The starting design is a 74-residue helical minibinder that sits against a HEAT repeat domain-containing protein from Actinomycetes.

Target sequence: MCGIDAAAKEAAVSEFLDRHPHTRTDRSDHPALRGCAEIRWSDFSGCPAGLPAVFRGLLDEASAPDAERVLTNVLMDGVFHINAALPAALPFLLRLAADQTVPVRKSLLDIVVVAAALCQPVEEDDERAVRLLGSDTAHPERAQCRSAFAEHVSLLRVLMIDRALVNDEDRAILAQVA

Starting binder: MTERERLLRELEDVIEAAEEARRRGVLTDEEELYEQAAERLYRRIRNAPELTGPIADHARLAIAEFRAAERARQ

The predicted pose of the binder on its target:
């Protein structure tokens, strides 16, 4: 289901746009989403072109729960893998989680925490882990995600000290990429 | 019963099924991997003040993948 069916991801985004047509307008100048619409999201394997509208949907209470659900569906490729688009999405997720007006901040942080856990290296000489999880060569998005975390580490650290948003278990996971 | 309570029970059921398979010496590496994810998700859901969509989805998927691995063993 999640991550292995690009057609299902396309359908989810199309249904989202139909239910929340205000998100189609590329007139949002929200600071957290600067640069989002300029990314060619469909260049990432399994990522719908309409992802910027889903991000815009996070900005208001009416569409935010649906937007969060669709975004999770797009950015995750099963229990142990992130989608190739997640590293490019990370700056927007971090900026939105830091914005106190965003209705689903905790859900966005949970996506970030899962990404931090799933982007850890798989050592090539660990034959069991390579068999079960796939090598880093087969999953270049792991290193790309770690690089994205490093690029935005100052914002990540600000989020990590917010006790209302980040509990001790999640902070320990985020520390691995901070 | 809330969704949170349902997921916690299902995660417990996965953990118990994996323990039984381990005692019988038939637990596969794939089953063990998903059981370890189930244990982490159980603690996360139990310890969090609320259940969020991403965590609920992750838990549902881990449960489903464990059951698929279990069926594949039989």
């Amino acid at each position: 289901m999640c991550g292995i069916d690009a057609a299902a991801k396309e359908a989810a985004v199309s249904e989202f746009l139909d239910r929340h047509p205000h998100t189609r307008t590329d007139r949002s100048d929200h600071p957290a989403l600067r640069g989002c619409a300029e990314i060619r999201w469909s260049d990432f394997s399994g990522c719908p072109a309409g992802l910027p509208a889903v991000f815009r949907g996070l900005l208001d209470e009416a569409s935010a729960p649906d937007a969060e659900r669709v975004l999770t569906n797009v950015l995750m490729d099963g229990v142990f893998h992130i989608n190739a688009a997640l590293p490019a999405a990370l700056p927007f997720l971090l900026r939105l989680a830091a914005d106190q007006t965003v209705p689903v901040r905790k859900s966005l942080l949970d996506i970030v925490v899962v990404a931090a856990a799933l982007c850890q290296p798989v050592e090539e000489d660990d034959e069991r882990a390579v068999r079960l999880l796939g090598s880093d060569t087969a999953h270049p998005e792991r290193a790309q995600c770690r690089s994205a975390f490093a690029e935005h580490v100052s914002l990540l650290r600000v989020l990590m000290i917010d006790r209302a948003l980040v509990n001790d278990e999640d902070r320990a996971i985020l520390a691995q990429v901070a | 019963m809330t969704e949170r309570e349902r997921l916690l029970r299902e995660l417990e059921d996965v953990i118990e099924a994996a323990e039984e398979a381990r005692r019988r010496g038939v637990l596969t590496d794939e089953e063990e991997l998903y059981e370890q994810a189930a244990e982490r998700l159980y603690r996360r859901i139990r310890n969090a003040p609320e259940l969020t969509g991403p965590i609920a989805d992750h838990a549902r998927l881990a449960i489903a993948e464990f059951r698929a691995a279990e069926r594949a063993r039989q």

All structures here are predicted, and every judgment about binding is computed from them rather than measured.

Residues belong to the binder unless marked as the target's. On helix 2, Asp29 and Glu32 form salt bridges with target Arg128, while Leu33, Tyr34 and Ala37 gather around target Phe80. Farther along, Arg44 pairs with target Asp110 and Asp170. Thr52, in the following loop, hydrogen-bonds to target Asp110. Helix 3 then lays Pro54 and Ile55 against the target's helices and brings His58, Leu61 and Ala62 to the loop carrying target Val79.

Each step changes the baseline, the best design so far. We begin with E32G, at the glutamate paired with target Arg128. Taken alone, this variant is predicted to bind far less tightly than the baseline. Glycine makes no lasting contact, and its flexibility may also destabilize helix 2.

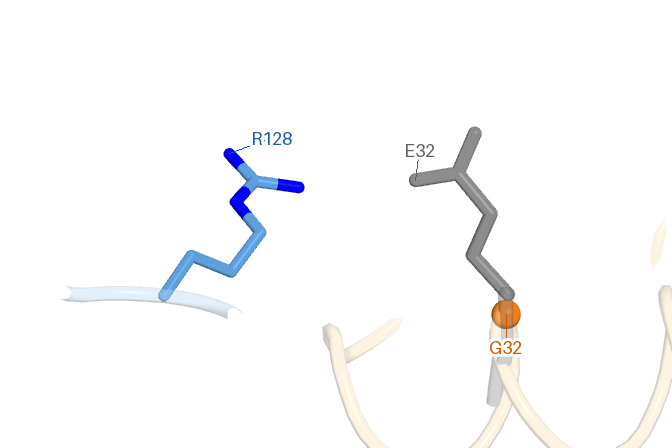
E32G beside target Arg128, with the old side chain gray, the new one orange and target residues blue. These views use one predicted model apiece and draw its polar contacts as dashes; the text goes by what most predictions agree on, which may be fewer bonds.

L33W replaces a leucine resting on target Phe80 and Leu133. The prediction is a far poorer binder. Tryptophan keeps both contacts and adds target Ala129 and Leu132, while Asp29 loses its contact with target Leu132. The large ring may crowd its neighbor, so touching more need not mean fitting better.

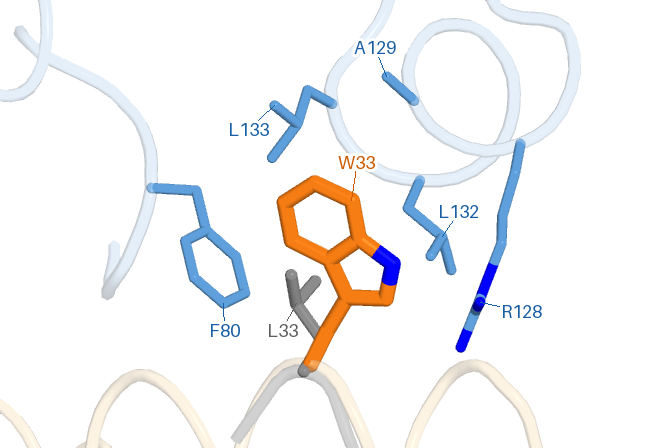
L33W among target Phe80, Ala129, Leu132 and Leu133.

T52S removes a methyl group from the threonine lying against target Lys106, Ser107 and Asp110. Swapping it in is expected to weaken binding greatly. The binder can no longer be placed reliably, so the idea that the methyl helps seat the loop is only an inference.

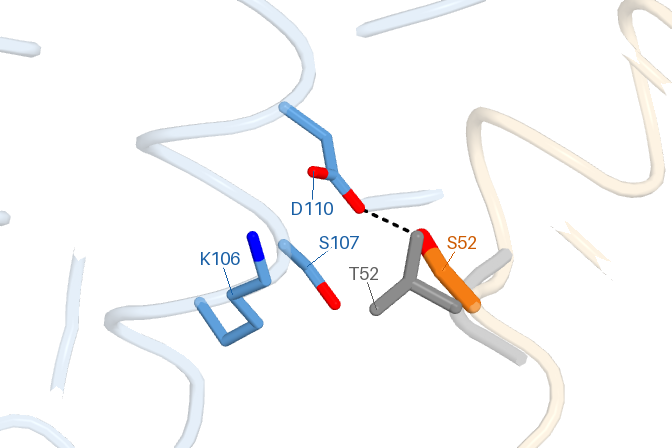
T52S with target Lys106, Ser107 and Asp110.

Y34F and P54H come together. Tyr34 touches target Val79 and Phe80, and Pro54 touches target Glu68, Ser107 and Ile111. This variant is predicted to bind far less tightly, and its position on the target is uncertain. Replacing a compact, rigid proline could disturb the start of helix 3, but the two effects cannot be separated.

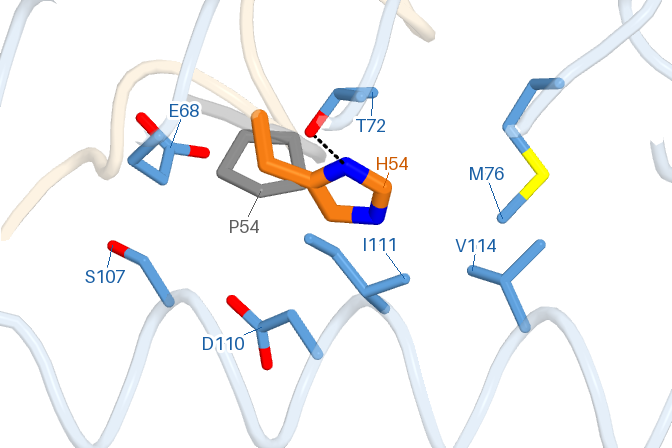
P54H amid target residues including Glu68, Ser107 and Ile111.

E30D shortens a glutamate that only grazes target Leu132. The computed result is a much poorer binder. Aspartate grazes the same residue, so the contacts do not explain the loss, although aspartate is generally less at home in a helix.

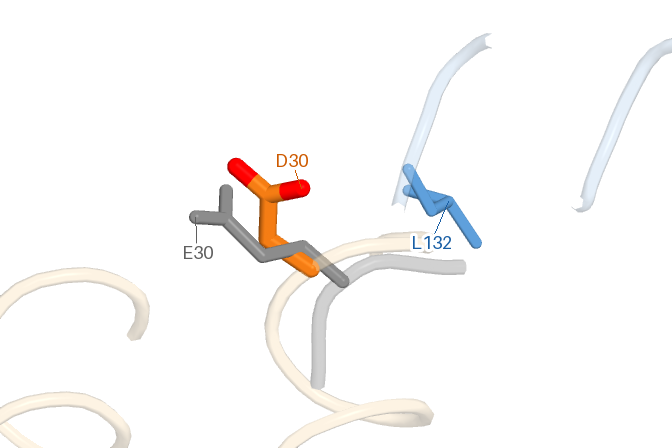
E30D near target Leu132.

R44K keeps the positive charge that pairs with target Asp110 and Asp170. Swapping in lysine is predicted to strengthen binding, and R44K joins the baseline. Both salt bridges persist, with the like charge of target Lys106 nearby. Lysine's smaller charged tip may fit better between the two acids.

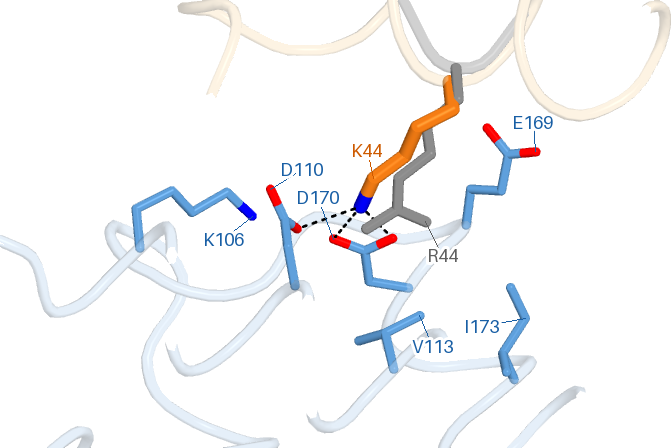
R44K with target Lys106, Asp110 and Asp170.

R40K makes the same exchange one turn earlier, where arginine just brushes target Glu169. This variant is predicted to bind more tightly, so Lys40 is carried forward with Lys44. The new lysine has no steady partner on the target, leaving the gain unexplained by contacts.

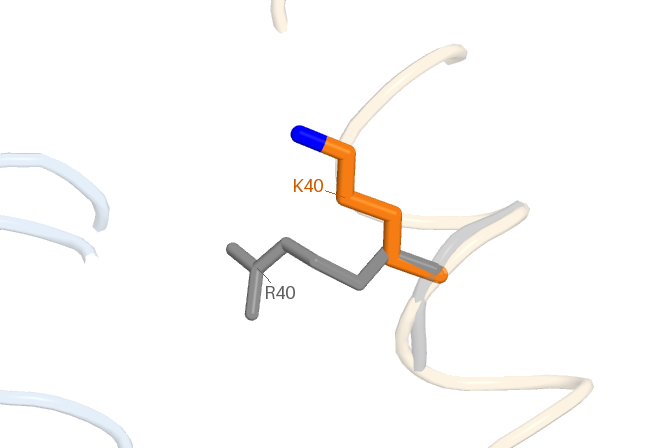
R40K, with no target residue close enough to draw.

The next step pairs K44R with T52S. Lys44 bridges target Asp110 and Asp170, and Thr52 lies on target Lys106, Ser107 and Asp110. The prediction is a poorer binder. Arginine keeps both bridges, also near target Lys106, while serine keeps the hydrogen bond to target Asp110 but loses threonine's packing. Given the earlier single changes, both probably contribute.

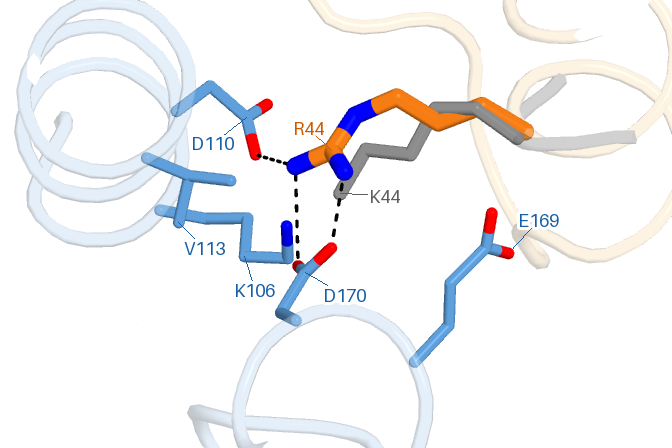
K44R with target Lys106, Asp110 and Asp170.

I55K puts a positive charge where isoleucine leans on target Asp110. The swap is expected to leave a far weaker binder. Lys55 forms a salt bridge with that aspartate, but Lys44 loses its own, and Thr52 leaves target Ser107. Despite some added packing elsewhere, the new lysine seems to upset the site by competing for an acid that already has a partner.

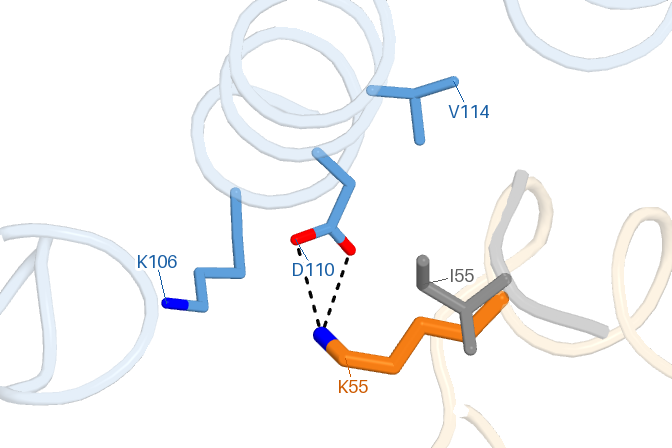
I55K with target Lys106, Asp110 and Val114.

L33I and L61I reshape two leucines, the first touching target Phe80 and Leu133, the second target Gly78 and Val79. Together they are predicted to loosen binding greatly, and no dependable arrangement of the complex emerges. Isoleucine branches closer to the backbone, which may spoil the fit at either site or both.

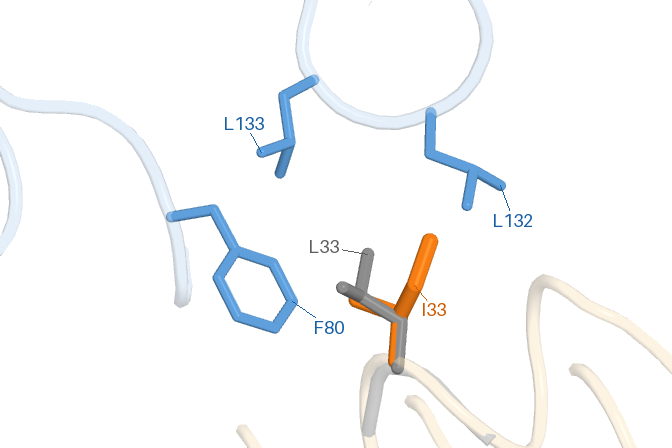
L33I laid onto the earlier design's pose, with target Phe80, Leu132 and Leu133.

E32H returns to the glutamate that pairs with target Arg128. Predicted binding is about level with the baseline, which keeps Glu32. Histidine only skims the arginine, so this salt bridge appears dispensable. The earlier cost of glycine more likely came from helix flexibility or from having no side chain at all.

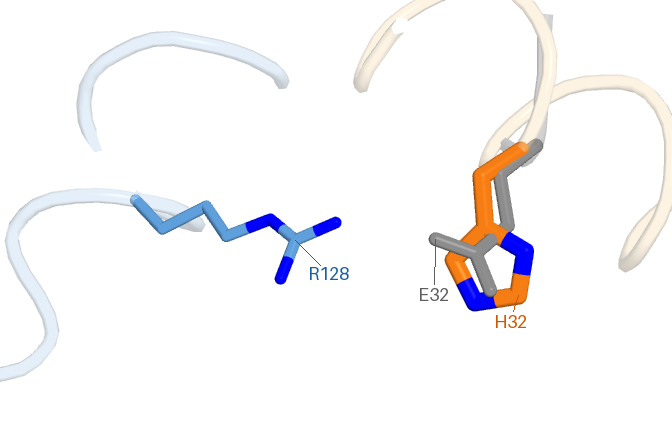
E32H beside target Arg128.

D29W and D57Q replace two acids. Asp29 bridges target Arg128 and Arg131 and touches target Leu132, while Asp57 scarcely reaches target Arg69 and Thr72. Swapping in both is expected to weaken binding greatly. Gln57 rests on target Thr72 and Trp29 on target Arg128 and Leu132, but the salt bridges from position 29 vanish. So do those from Glu32 to target Arg128 and from Lys44 to target Asp110. Lost charge pairing is a plausible cause, though neither change is tested alone.

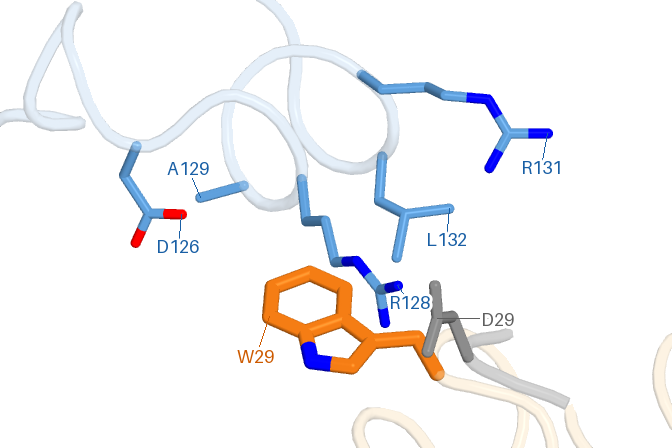
D29W with target Arg128, Arg131 and Leu132.

E50Y changes a loop glutamate in faint contact with target Lys106. Taken alone, it is predicted to make binding far less tight. Tyrosine settles against the lysine, but that packing may not make up for removing a negative charge near it.

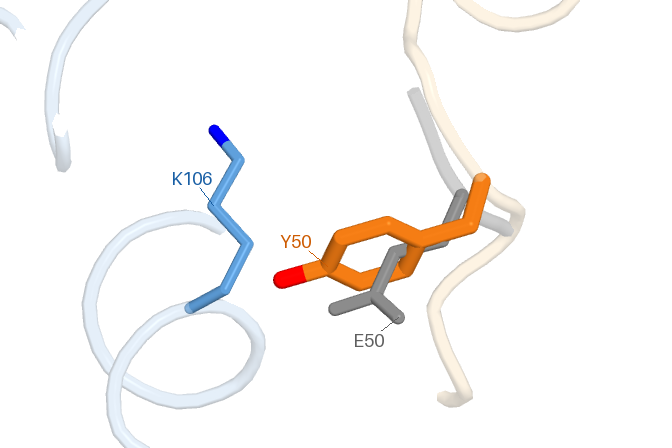
E50Y beside target Lys106.

A37H and E50L alter the alanine against target Phe80 and that same glutamate near target Lys106. The computed result is a far poorer binder. His37 touches target Val79 and Phe80, Leu33 shifts from target Leu133 to target Leu132, and Leu50 finds no stable contact. Crowding at position 37 could contribute, as could the charge loss shared with E50Y.

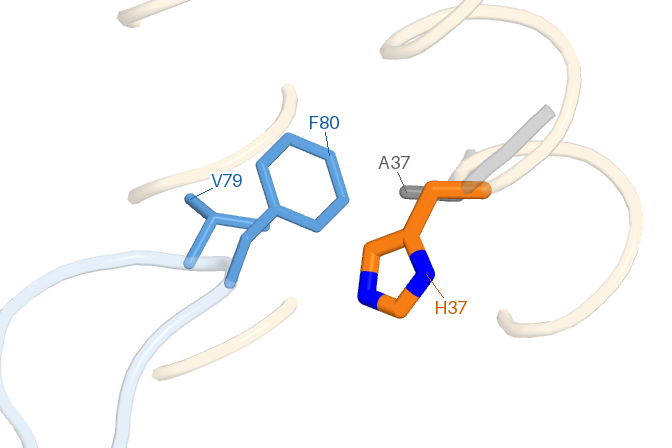
A37H with target Val79 and Phe80.

Y34L and D57Y replace the tyrosine on target Val79 and Phe80 and the aspartate at the edge of target Arg69 and Thr72. Swapping them in is predicted to strengthen binding, and both enter the baseline. Leu34 keeps the old contacts, while Tyr57 spreads over target Thr72, Asn73 and Met76. His58 gains packing on target Met76 and Val114, and Leu33 on target Leu132, though Leu61 leaves target Val79. The broader contact at position 57 may explain the gain, but the credit belongs to the pair.

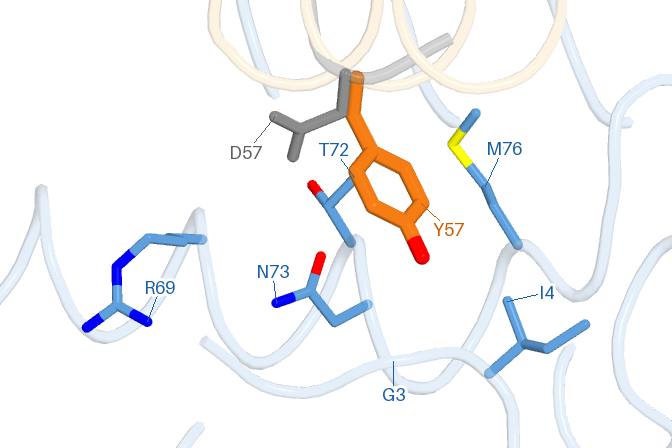
D57Y with target Arg69, Thr72, Asn73 and Met76.

A37N and L61V change the alanine on target Phe80 and the leucine on target Gly78. This variant is predicted to bind less tightly. Both contacts survive and Val61 also reaches target Val79, but His58 and Ala62 stop packing there, and Pro54 leaves target Glu68. A larger polar residue at 37, a shorter branched one at 61, or both may shift helix 3.

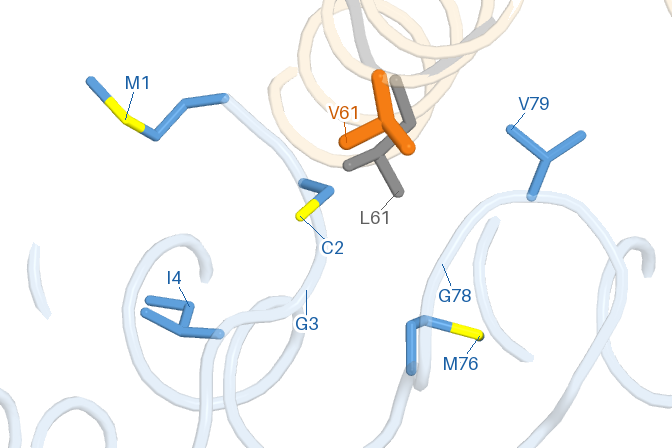
L61V near target Met76, Gly78 and Val79.

The best design overall carries Y34L, R40K, R44K and D57Y. It is predicted to bind far more strongly than the start, with a confidently modelled interface that also includes a salt bridge from Arg43 to target Glu169 and a hydrogen bond from Glu65 to the backbone of target Val79.

Final binder: MTERERLLRELEDVIEAAEEARRRGVLTDEEELLEQAAEKLYRKIRNAPELTGPIAYHARLAIAEFRAAERARQ

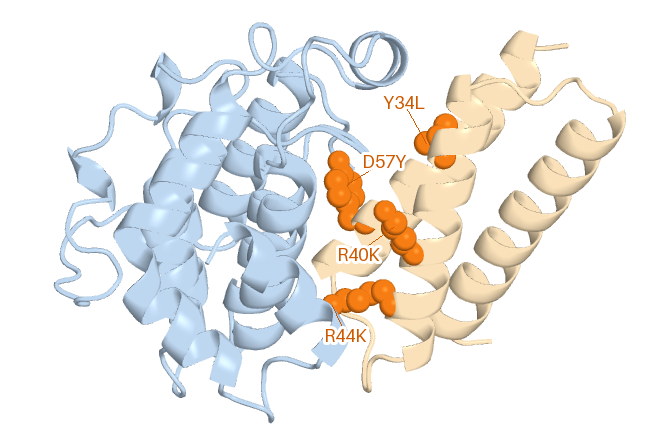
The final complex, with the target pale blue, the binder pale orange and side chains that differ from the start as orange spheres.

The predictions favor a binder that closely covers target Val79 and Phe80, using leucines at 33 and 34, small alanines at 37 and 62, and backbone hydrogen bonds from His58 and Glu65. Leu61 sits alongside, and Tyr57, favored together with Leu34, extends the packing to target Met76. Around target Asp110, they favor lysine at 44 as the charged partner, threonine at 52 for both packing and a hydrogen bond, and nonpolar Pro54 and Ile55. Acids appear best kept at 29 and 50, near the target's basic residues, whereas position 32 tolerates histidine. Glu30 and Lys40 are preferred despite making little or no contact. The predictions argue against glycine at 32, a bulky ring at 33 and a competing positive charge at 55, and, less certainly because the changes were paired, against larger residues at 37 or branching next to the backbone at 33 and 61.